# Shaping a nanobody against the toxin RelG

The nanobody covered a surface of the bacterial toxin RelG where an exposed strand near the N-terminus ran beside a helical region. This surface offered backbone groups for hydrogen bonding, a hydrophobic patch, a short acidic stretch and several arginines.

Target sequence: MTWTVEFDDSAAKELRKLDRQAQQEILKYFRERIATNNDPRCFGKPLSQNLTGLWRYRVRDYRMICTIEDHRLVVLVLQVGHRKKIYK

Starting nanobody sequence: QVQLVETGGGLVQPGGSLRLSCTASGYTFSSYPMNWVRQAPGKGLEWLSGINQLGNIIYYVDSVKGRFTISRDNAKNTLYLQMNSLQPDDTAVYFCARSNEGFDRASMDYWGQGTQVTVSS

Predicted starting complex, target first:
């Protein structure tokens, strides 16, 4: 019923490189908006071209690239980074 | 007065399973993220997995993903690690640790004394 957010190892390493406030805001965002009973797609943007099938979430200048695994009710975070550096 | 006590370690054959428990006291368990960390003989600490206050944000290191499952029961003040498909290089002392959000090692402020897991034929 409730969605879980999992961080891939590379995304967790990227998150840990951000300052403490950014980490807390990103985790708060996932806790309050994504890891809920509601469809996580409502807050995300589907990506296209070479990123088709992935979803983007935003917190201030940070972006989180995810895949959504309906069979497990998991949003898997694949990348976390500043908007100027993510998608590389 | 914060106390974390790990149990459930032991000797197991390769391919076997164990479930570790970490019972917390002296603080409001449901207000803090929790983590599992291990130390193999002669090696440094390895952060394996983390779980937030409600159990709905989870992290696994690649080496245990798909084999280990972290969970918590806030009504029982207990953190769990279900370990399946154990191999000899999983042999280590396993610690639970309390942290603040961020799932980083620097935020872990209280640790248990650890429980030994030995995987050997």
């Amino acid at each position: 019923m409730t969605w879980t957010v999992e961080f891939d190892d590379s995304a967790a390493k990227e998150l840990r490189k951000l300052d403490r406030q950014a980490q807390q805001e990103i985790l708060k965002y996932f806790r309050e908006r994504i890891a809920t009973n509601n469809d996580p797609r409502c807050f995300g943007k589907p990506l296209s071209q070479n990123l088709t099938g992935l979803w983007r979430y935003r917190v201030r200048d940070y972006r989180m690239i995810c895949t959504i695994e309906d069979h497990r009710l998991v949003v898997l975070v694949l990348q976390v980074g500043h908007r100027k550096k993510i998608y590389k | 007065q914060v106390q974390l006590v790990e149990t459930g370690g032991g000797l197991v054959q390769p391919g076997g399973s164990l479930r570790l428990s970490c019972t917390a006291s002296g603080y409001t368990f449901s207000s803090y993220p929790m983590n599992w960390v291990r130390q193999a003989p002669g090696k440094g600490l390895e952060w394996l997995s983390g779980i937030n206050q409600l159990g709905n944000i989870i992290y696994y290191v690649d080496s245990v993903k798909g084999r280990f499952t972290i969970s918590r029961d806030n009504a029982k003040n207990t953190l769990y690690l279900q370990m399946n498909s154990l191999q000899p290089d999983d042999t280590a002392v396993y610690f639970c640790a309390r942290s603040n959000e961020g799932f980083d090692r620097a935020s872990m402020d209280y640790w248990g004394q650890g429980t030994q897991v030995t995987v050997s034929s």

All structures and binding effects here were predicted, and experiments might show something different. Residues are numbered sequentially along each chain, without an antibody numbering scheme.

In the starting design, the binder's second complementarity-determining region (CDR2) paired with the target's strand, while its CDR3 reached toward the helices. Each variant carried one replacement in the template, meaning the best design so far, and was compared with that template.

## The paired strand and the CDR3 loop

With I58R, the binder was predicted to bind far less tightly. In CDR2, Ile58 had rested against target Thr4 and exchanged backbone hydrogen bonds with target Val5 and Phe7. With arginine there, the binder could not be placed reliably. Isoleucine branches at its beta carbon and favors an extended backbone, so losing it may have unsettled the strand pairing.

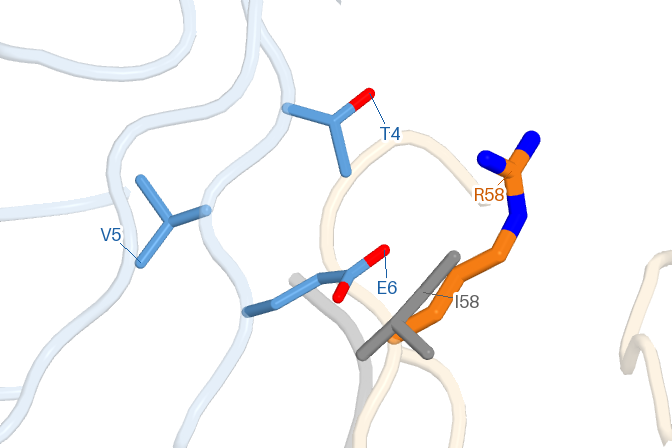
I58R laid onto the earlier pose near target Thr4, Val5 and Glu6, with the old side chain gray, the new one orange and target residues blue. These views use one predicted model apiece and draw its polar contacts as dashes; a bond that most other predictions lack is treated as absent in the text.

In the model, G102P appeared to leave the binder better at binding RelG. Gly102 in CDR3 had only grazed target Leu27, whereas proline settled against it, and binder Leu54 gained contact with target Arg31. Added nonpolar surface or a less flexible loop could have helped. This variant became the template.

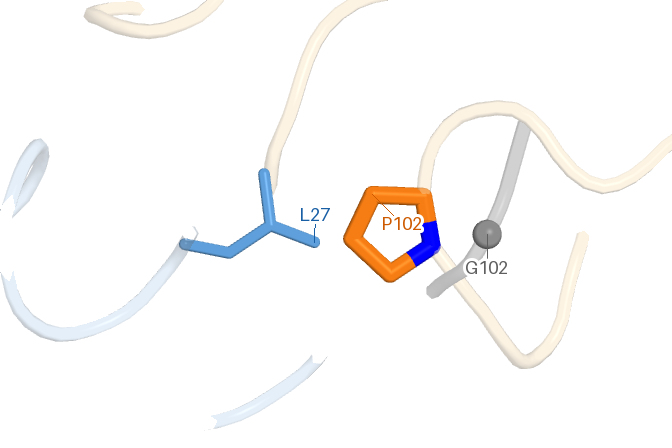
G102P beside target Leu27, with the old binder laid onto the new pose.

The D104N replacement spared predicted affinity without improving it, so the template stayed. Asp104 in CDR3 had formed a salt bridge with target Arg20 in the starting design but had no consistent partner in this comparison, and asparagine merely brushed Arg20. The charge seemed to contribute little.

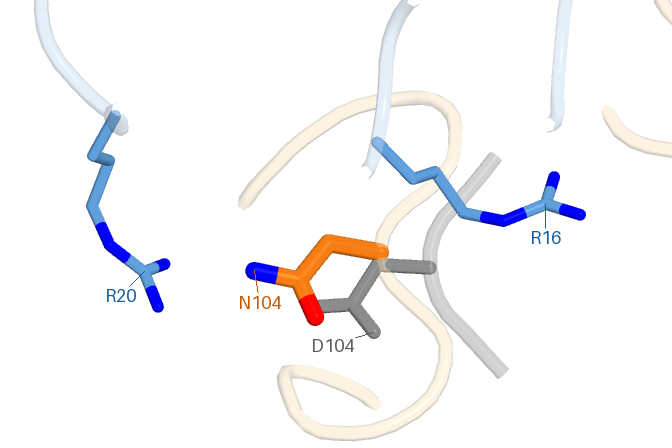
D104N with target Arg16 and Arg20.

## CDR2 and CDR3 along the target's helix

The N52D variant looked like a better binder than the template in the prediction, and it was carried forward with Pro102. Both residues at this CDR2 position made only marginal contact with target Arg31. Binder Leu54 lost its contact with Arg31, and binder Asn56 lost a hydrogen bond to the backbone of target Ala35. These contacts did not explain the gain, although longer-range attraction between aspartate and Arg31 was plausible.

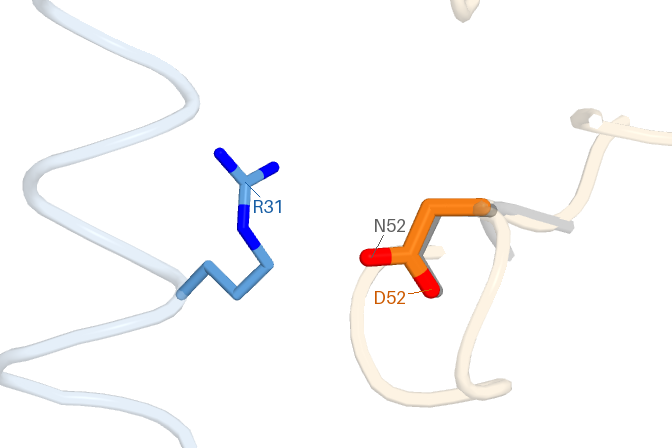
N52D near target Arg31.

I57N rendered the binder far less potent in modelled binding. Ile57 in CDR2 had nestled against target Phe7, Leu27 and Arg31, where strand and helix met. The asparagine variant gave no trustworthy arrangement of the complex. Burying a polar amide against this largely hydrophobic patch would probably cost hydrogen bonds to water with little in return.

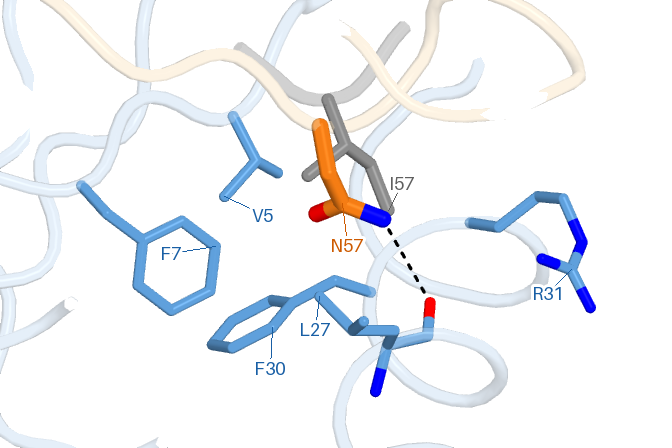
I57N among target Val5, Phe7, Leu27, Phe30 and Arg31.

Benchmarked against the template, the E101K variant ranked lower for predicted binding. Glu101 in CDR3 had made a salt bridge with target Arg20 and a hydrogen bond with target Gln24. Lysine kept neither and lay against Arg20, bringing positive charges together. Repulsion was a likely contributor.

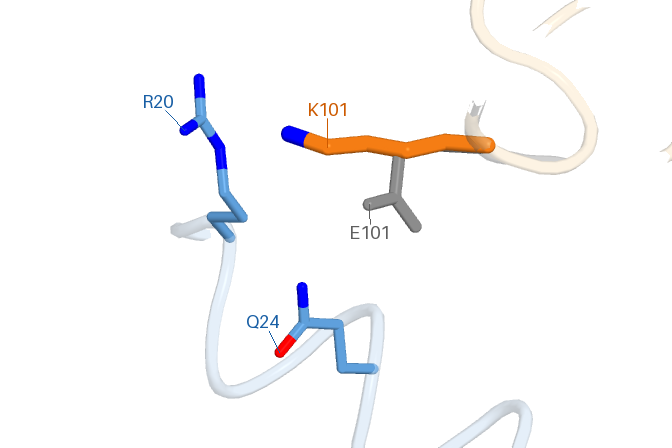
E101K with target Arg20 and Gln24.

## The strand and its neighboring hydrophobic patch

With I58Y, the modelled binder appeared to hold RelG far less tightly. Binder Ile58 had lain across target Thr4 and Glu6 while its backbone paired with the strand, and no dependable binding mode emerged with tyrosine. Like arginine, tyrosine is larger and lacks beta branching, which suggested a problem of shape more than charge.

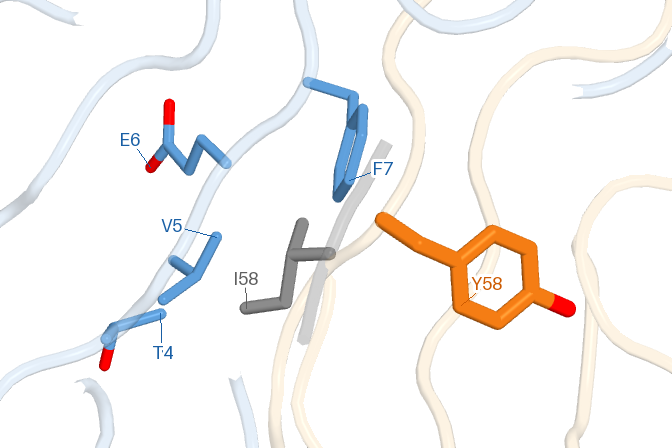
I58Y laid onto the earlier pose, with target Thr4, Val5, Glu6 and Phe7.

In the model, I57W left the binder much worse at binding the target. The fit of binder Ile57 against target Phe7, Leu27 and Arg31 gave way to an uncertain placement of the nanobody. Hydrophobic character alone seemed insufficient, perhaps because tryptophan's broad, rigid rings exceeded the available space.

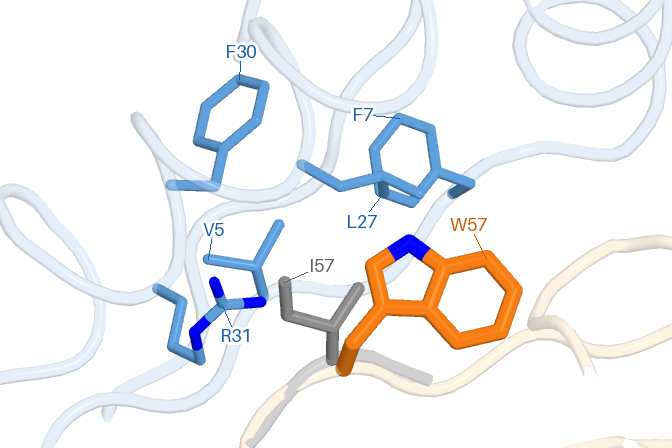
I57W among target Val5, Phe7, Leu27, Phe30 and Arg31.

## Around target Arg20 and Arg31

The A106S replacement preserved computed affinity and was not adopted. Neither alanine nor serine at this CDR3 position engaged the target consistently. The salt bridge from binder Glu101 to target Arg20 disappeared without evident cost, a hint that it was dispensable.

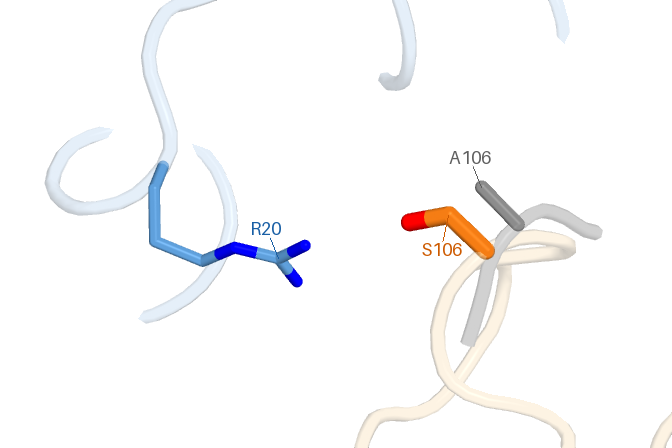
A106S shown with target Arg20.

The D52Y variant looked like a far worse binder than the template in the prediction. Where binder Asp52 had scarcely reached target Arg31, tyrosine leaned on it and formed a hydrogen bond, while binder Glu101 lost its hydrogen bond to target Gln24. Closer contact was therefore no guarantee of improvement. Losing the negative charge and accommodating a large ring may have outweighed it.

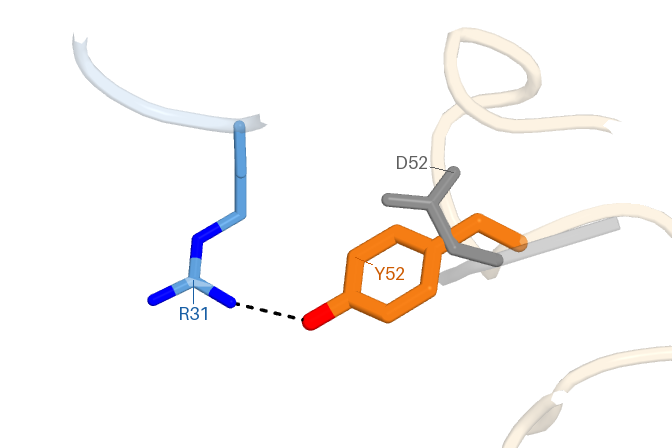
D52Y beside target Arg31.

D104Y rendered the binder neither more nor less potent in predicted binding, and the template was retained. Binder Asp104 did form a salt bridge with target Arg20 in this template, and tyrosine lay against that arginine instead. Together with D104N, this suggested a position tolerant of changes in both charge and size.

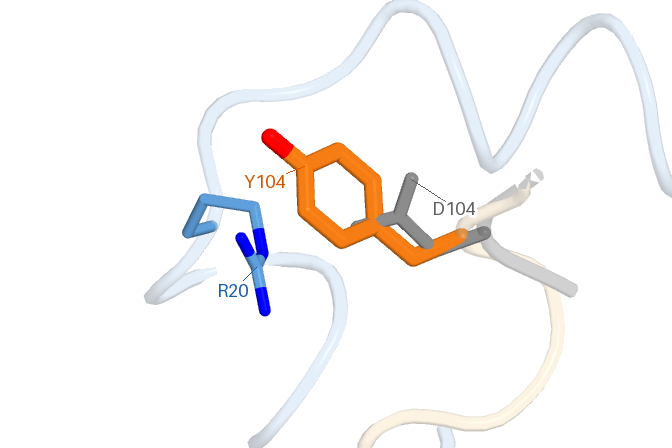
D104Y beside target Arg20.

## The acidic stretch and the adjoining strand

Set against the template, the Y59D variant ranked far lower for computed binding. Tyr59 in CDR2 had hydrogen-bonded to target Asp9 and rested on Asp9 and Ala12. With aspartate, no convincing complex was found. The replacement removed the ring and would have put a negative charge near target Asp8 and Asp9, and either change could have hurt.

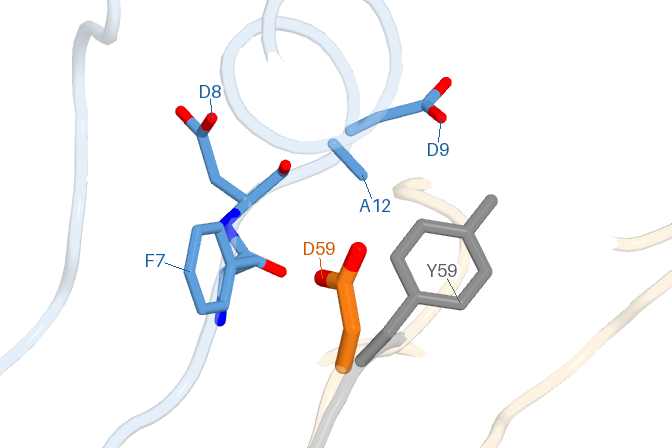
Y59D laid onto the earlier pose, with target Phe7, Asp8, Asp9 and Ala12.

With Y59R, the binder was expected to bind far less tightly. Although arginine could in principle pair with target Asp9, this variant also lacked a reliable placement. Complementary charge apparently could not substitute for the way binder Tyr59 fitted over target Asp9 and Ala12.

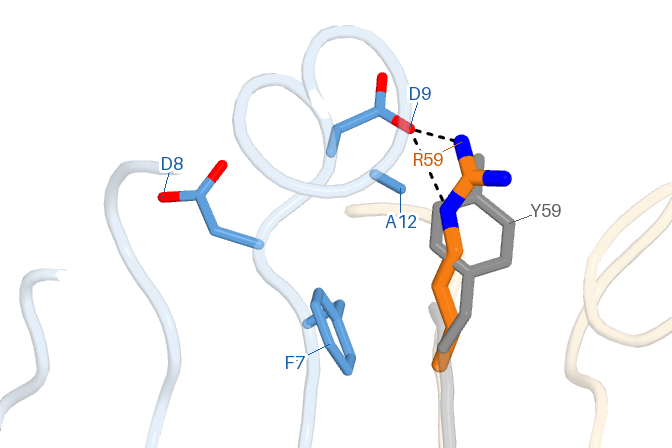
Y59R with target Phe7, Asp8, Asp9 and Ala12.

In the model, I58V appeared to leave the binder no better or worse, so Ile58 stayed. Valine kept the contacts with target Thr4 and Glu6 and the backbone hydrogen bonds to target Val5 and Phe7. Elsewhere, binder Leu54 and Ile57 gained contact with target Arg31 and Val5, respectively, and binder Asp104 lost its salt bridge. Read alongside arginine and tyrosine, valine supported a preference for a compact, beta-branched side chain.

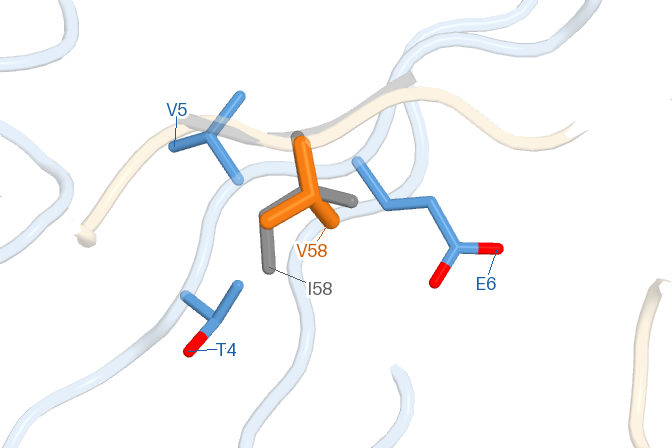
I58V with target Thr4, Val5 and Glu6.

## The polar side chains of the helix

The D52I replacement compromised predicted affinity. Isoleucine pressed against target Arg31, which binder Asp52 had only skimmed. Binder Leu54 and Ile57 gained contact with target Arg31 and Val5, and binder Asn56 regained its hydrogen bond to target Ala35, while binder Glu101 lost its bond to target Gln24. As with tyrosine, added contacts seemed unable to repay the loss of the acid.

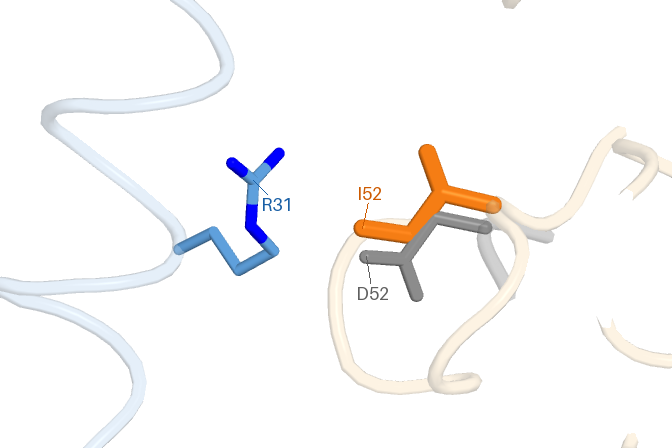
D52I beside target Arg31.

The modelled E101Q variant looked like neither a better nor a worse binder than the template and was not kept. Glutamine gave up the salt bridge to target Arg20 but hydrogen-bonded to target Gln23 as well as Gln24. A neutral polar residue thus seemed sufficient, implying that lysine had suffered from its positive charge or lost hydrogen bonding.

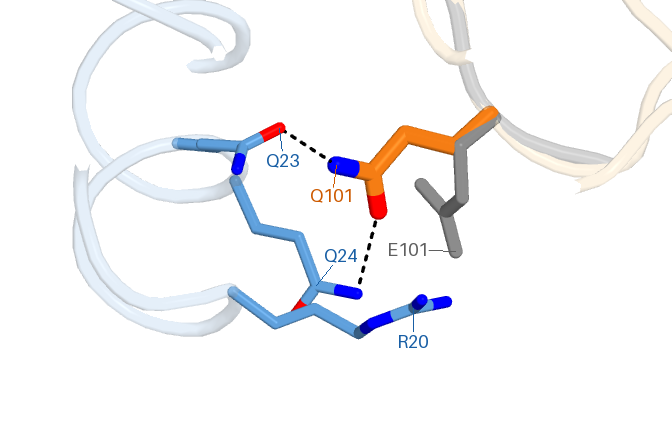
E101Q with target Arg20, Gln23 and Gln24.

D52E left the binder about equally potent in computed binding, and Asp52 remained. Glutamate, like aspartate, hardly reached target Arg31. Binder Leu54 and Ile57 again gained contact with target Arg31 and Val5. Binder Glu101 lost its bond to target Gln24 here too, so that loss alone was unlikely to explain the tyrosine and isoleucine results. Negative charge at position 52 fitted the series better.

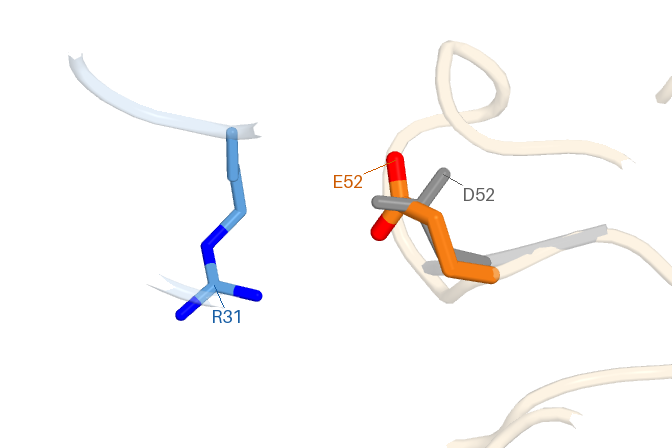
D52E near target Arg31.

## Around target Ala12 and Leu27

Compared with the template, the Y59L variant ranked lower for predicted binding. Leucine touched target Phe7 and Ala12 but lacked tyrosine's hydrogen bond to target Asp9. Nearby contacts shifted: binder Asp104 and Arg105 formed salt bridges with target Arg16 and Asp9, respectively, while binder Trp47 lost contact with Arg16 and binder Glu101 lost its bond to target Gln24. The penalty was smaller than with the charged replacements, suggesting that nonpolar packing supplied part of tyrosine's contribution.

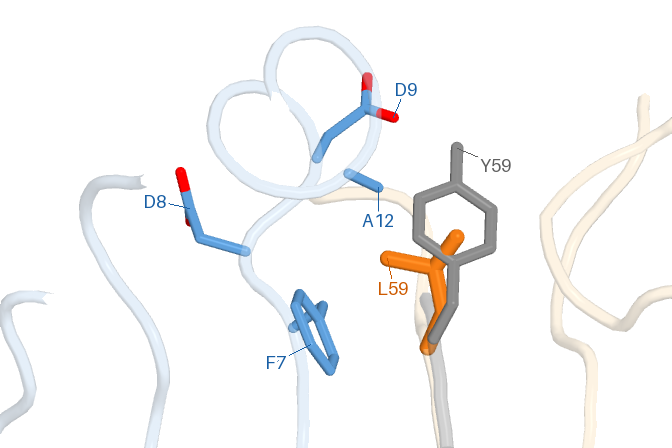
Y59L with target Phe7, Asp8, Asp9 and Ala12.

With P102L, the binder was predicted to bind more tightly, and this variant became the template. Binder Pro102 had rested on target Leu27, yet leucine had no persistent target contact. Instead, neighboring binder Phe103 gained contact with target Ala12. The benefit may have been indirect, through a loop shape that seated Phe103 better, and direct contact from position 102 to Leu27 was apparently unnecessary.

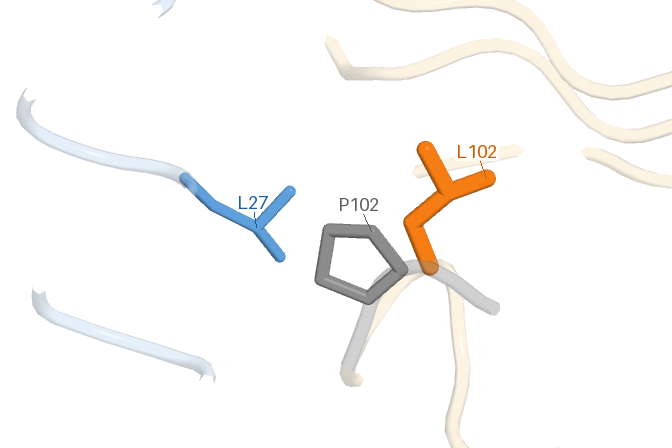
P102L shown with target Leu27.

## The whole interface

The best design overall carried N52D and G102L, the latter reached by way of proline. Its predicted binding was far better than that of the starting design, and its interface was modelled with confidence.

Final nanobody sequence: QVQLVETGGGLVQPGGSLRLSCTASGYTFSSYPMNWVRQAPGKGLEWLSGIDQLGNIIYYVDSVKGRFTISRDNAKNTLYLQMNSLQPDDTAVYFCARSNELFDRASMDYWGQGTQVTVSS

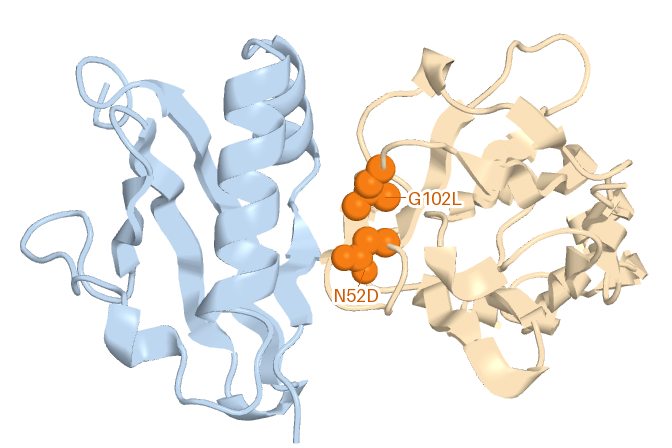
The final complex, with RelG pale blue, the binder pale orange and the side chains changed by N52D and G102L as orange spheres.

The predictions favored a binder anchored by CDR2, with the backbones of Asn56 and Ile58 paired to the target's strand. Binder position 57 did best with isoleucine against target Phe7 and Leu27, position 58 with isoleucine or valine, and position 59 with tyrosine over target Asp9 and Ala12. Position 52 favored aspartate or glutamate near target Arg31, even without close contact.

In CDR3, leucine was the best residue tried at 102, beside a Phe103 that lay against target Phe7, Ala12, Leu15, Arg16 and Leu27. Binder Phe103 was never replaced, nor were framework contacts such as Trp47, Tyr60 and Lys65, so their preferences remained untested. Position 101 accepted glutamate or glutamine, and positions 104 and 106 tolerated the replacements tried.

The predictions argued against a polar or oversized side chain at binder position 57, a long or bulky one at 58, and any of the tested substitutes for tyrosine at 59, especially charged ones. They also disfavored trading the acid at 52 for hydrophobic bulk, or placing a positive charge at 101 beside target Arg20.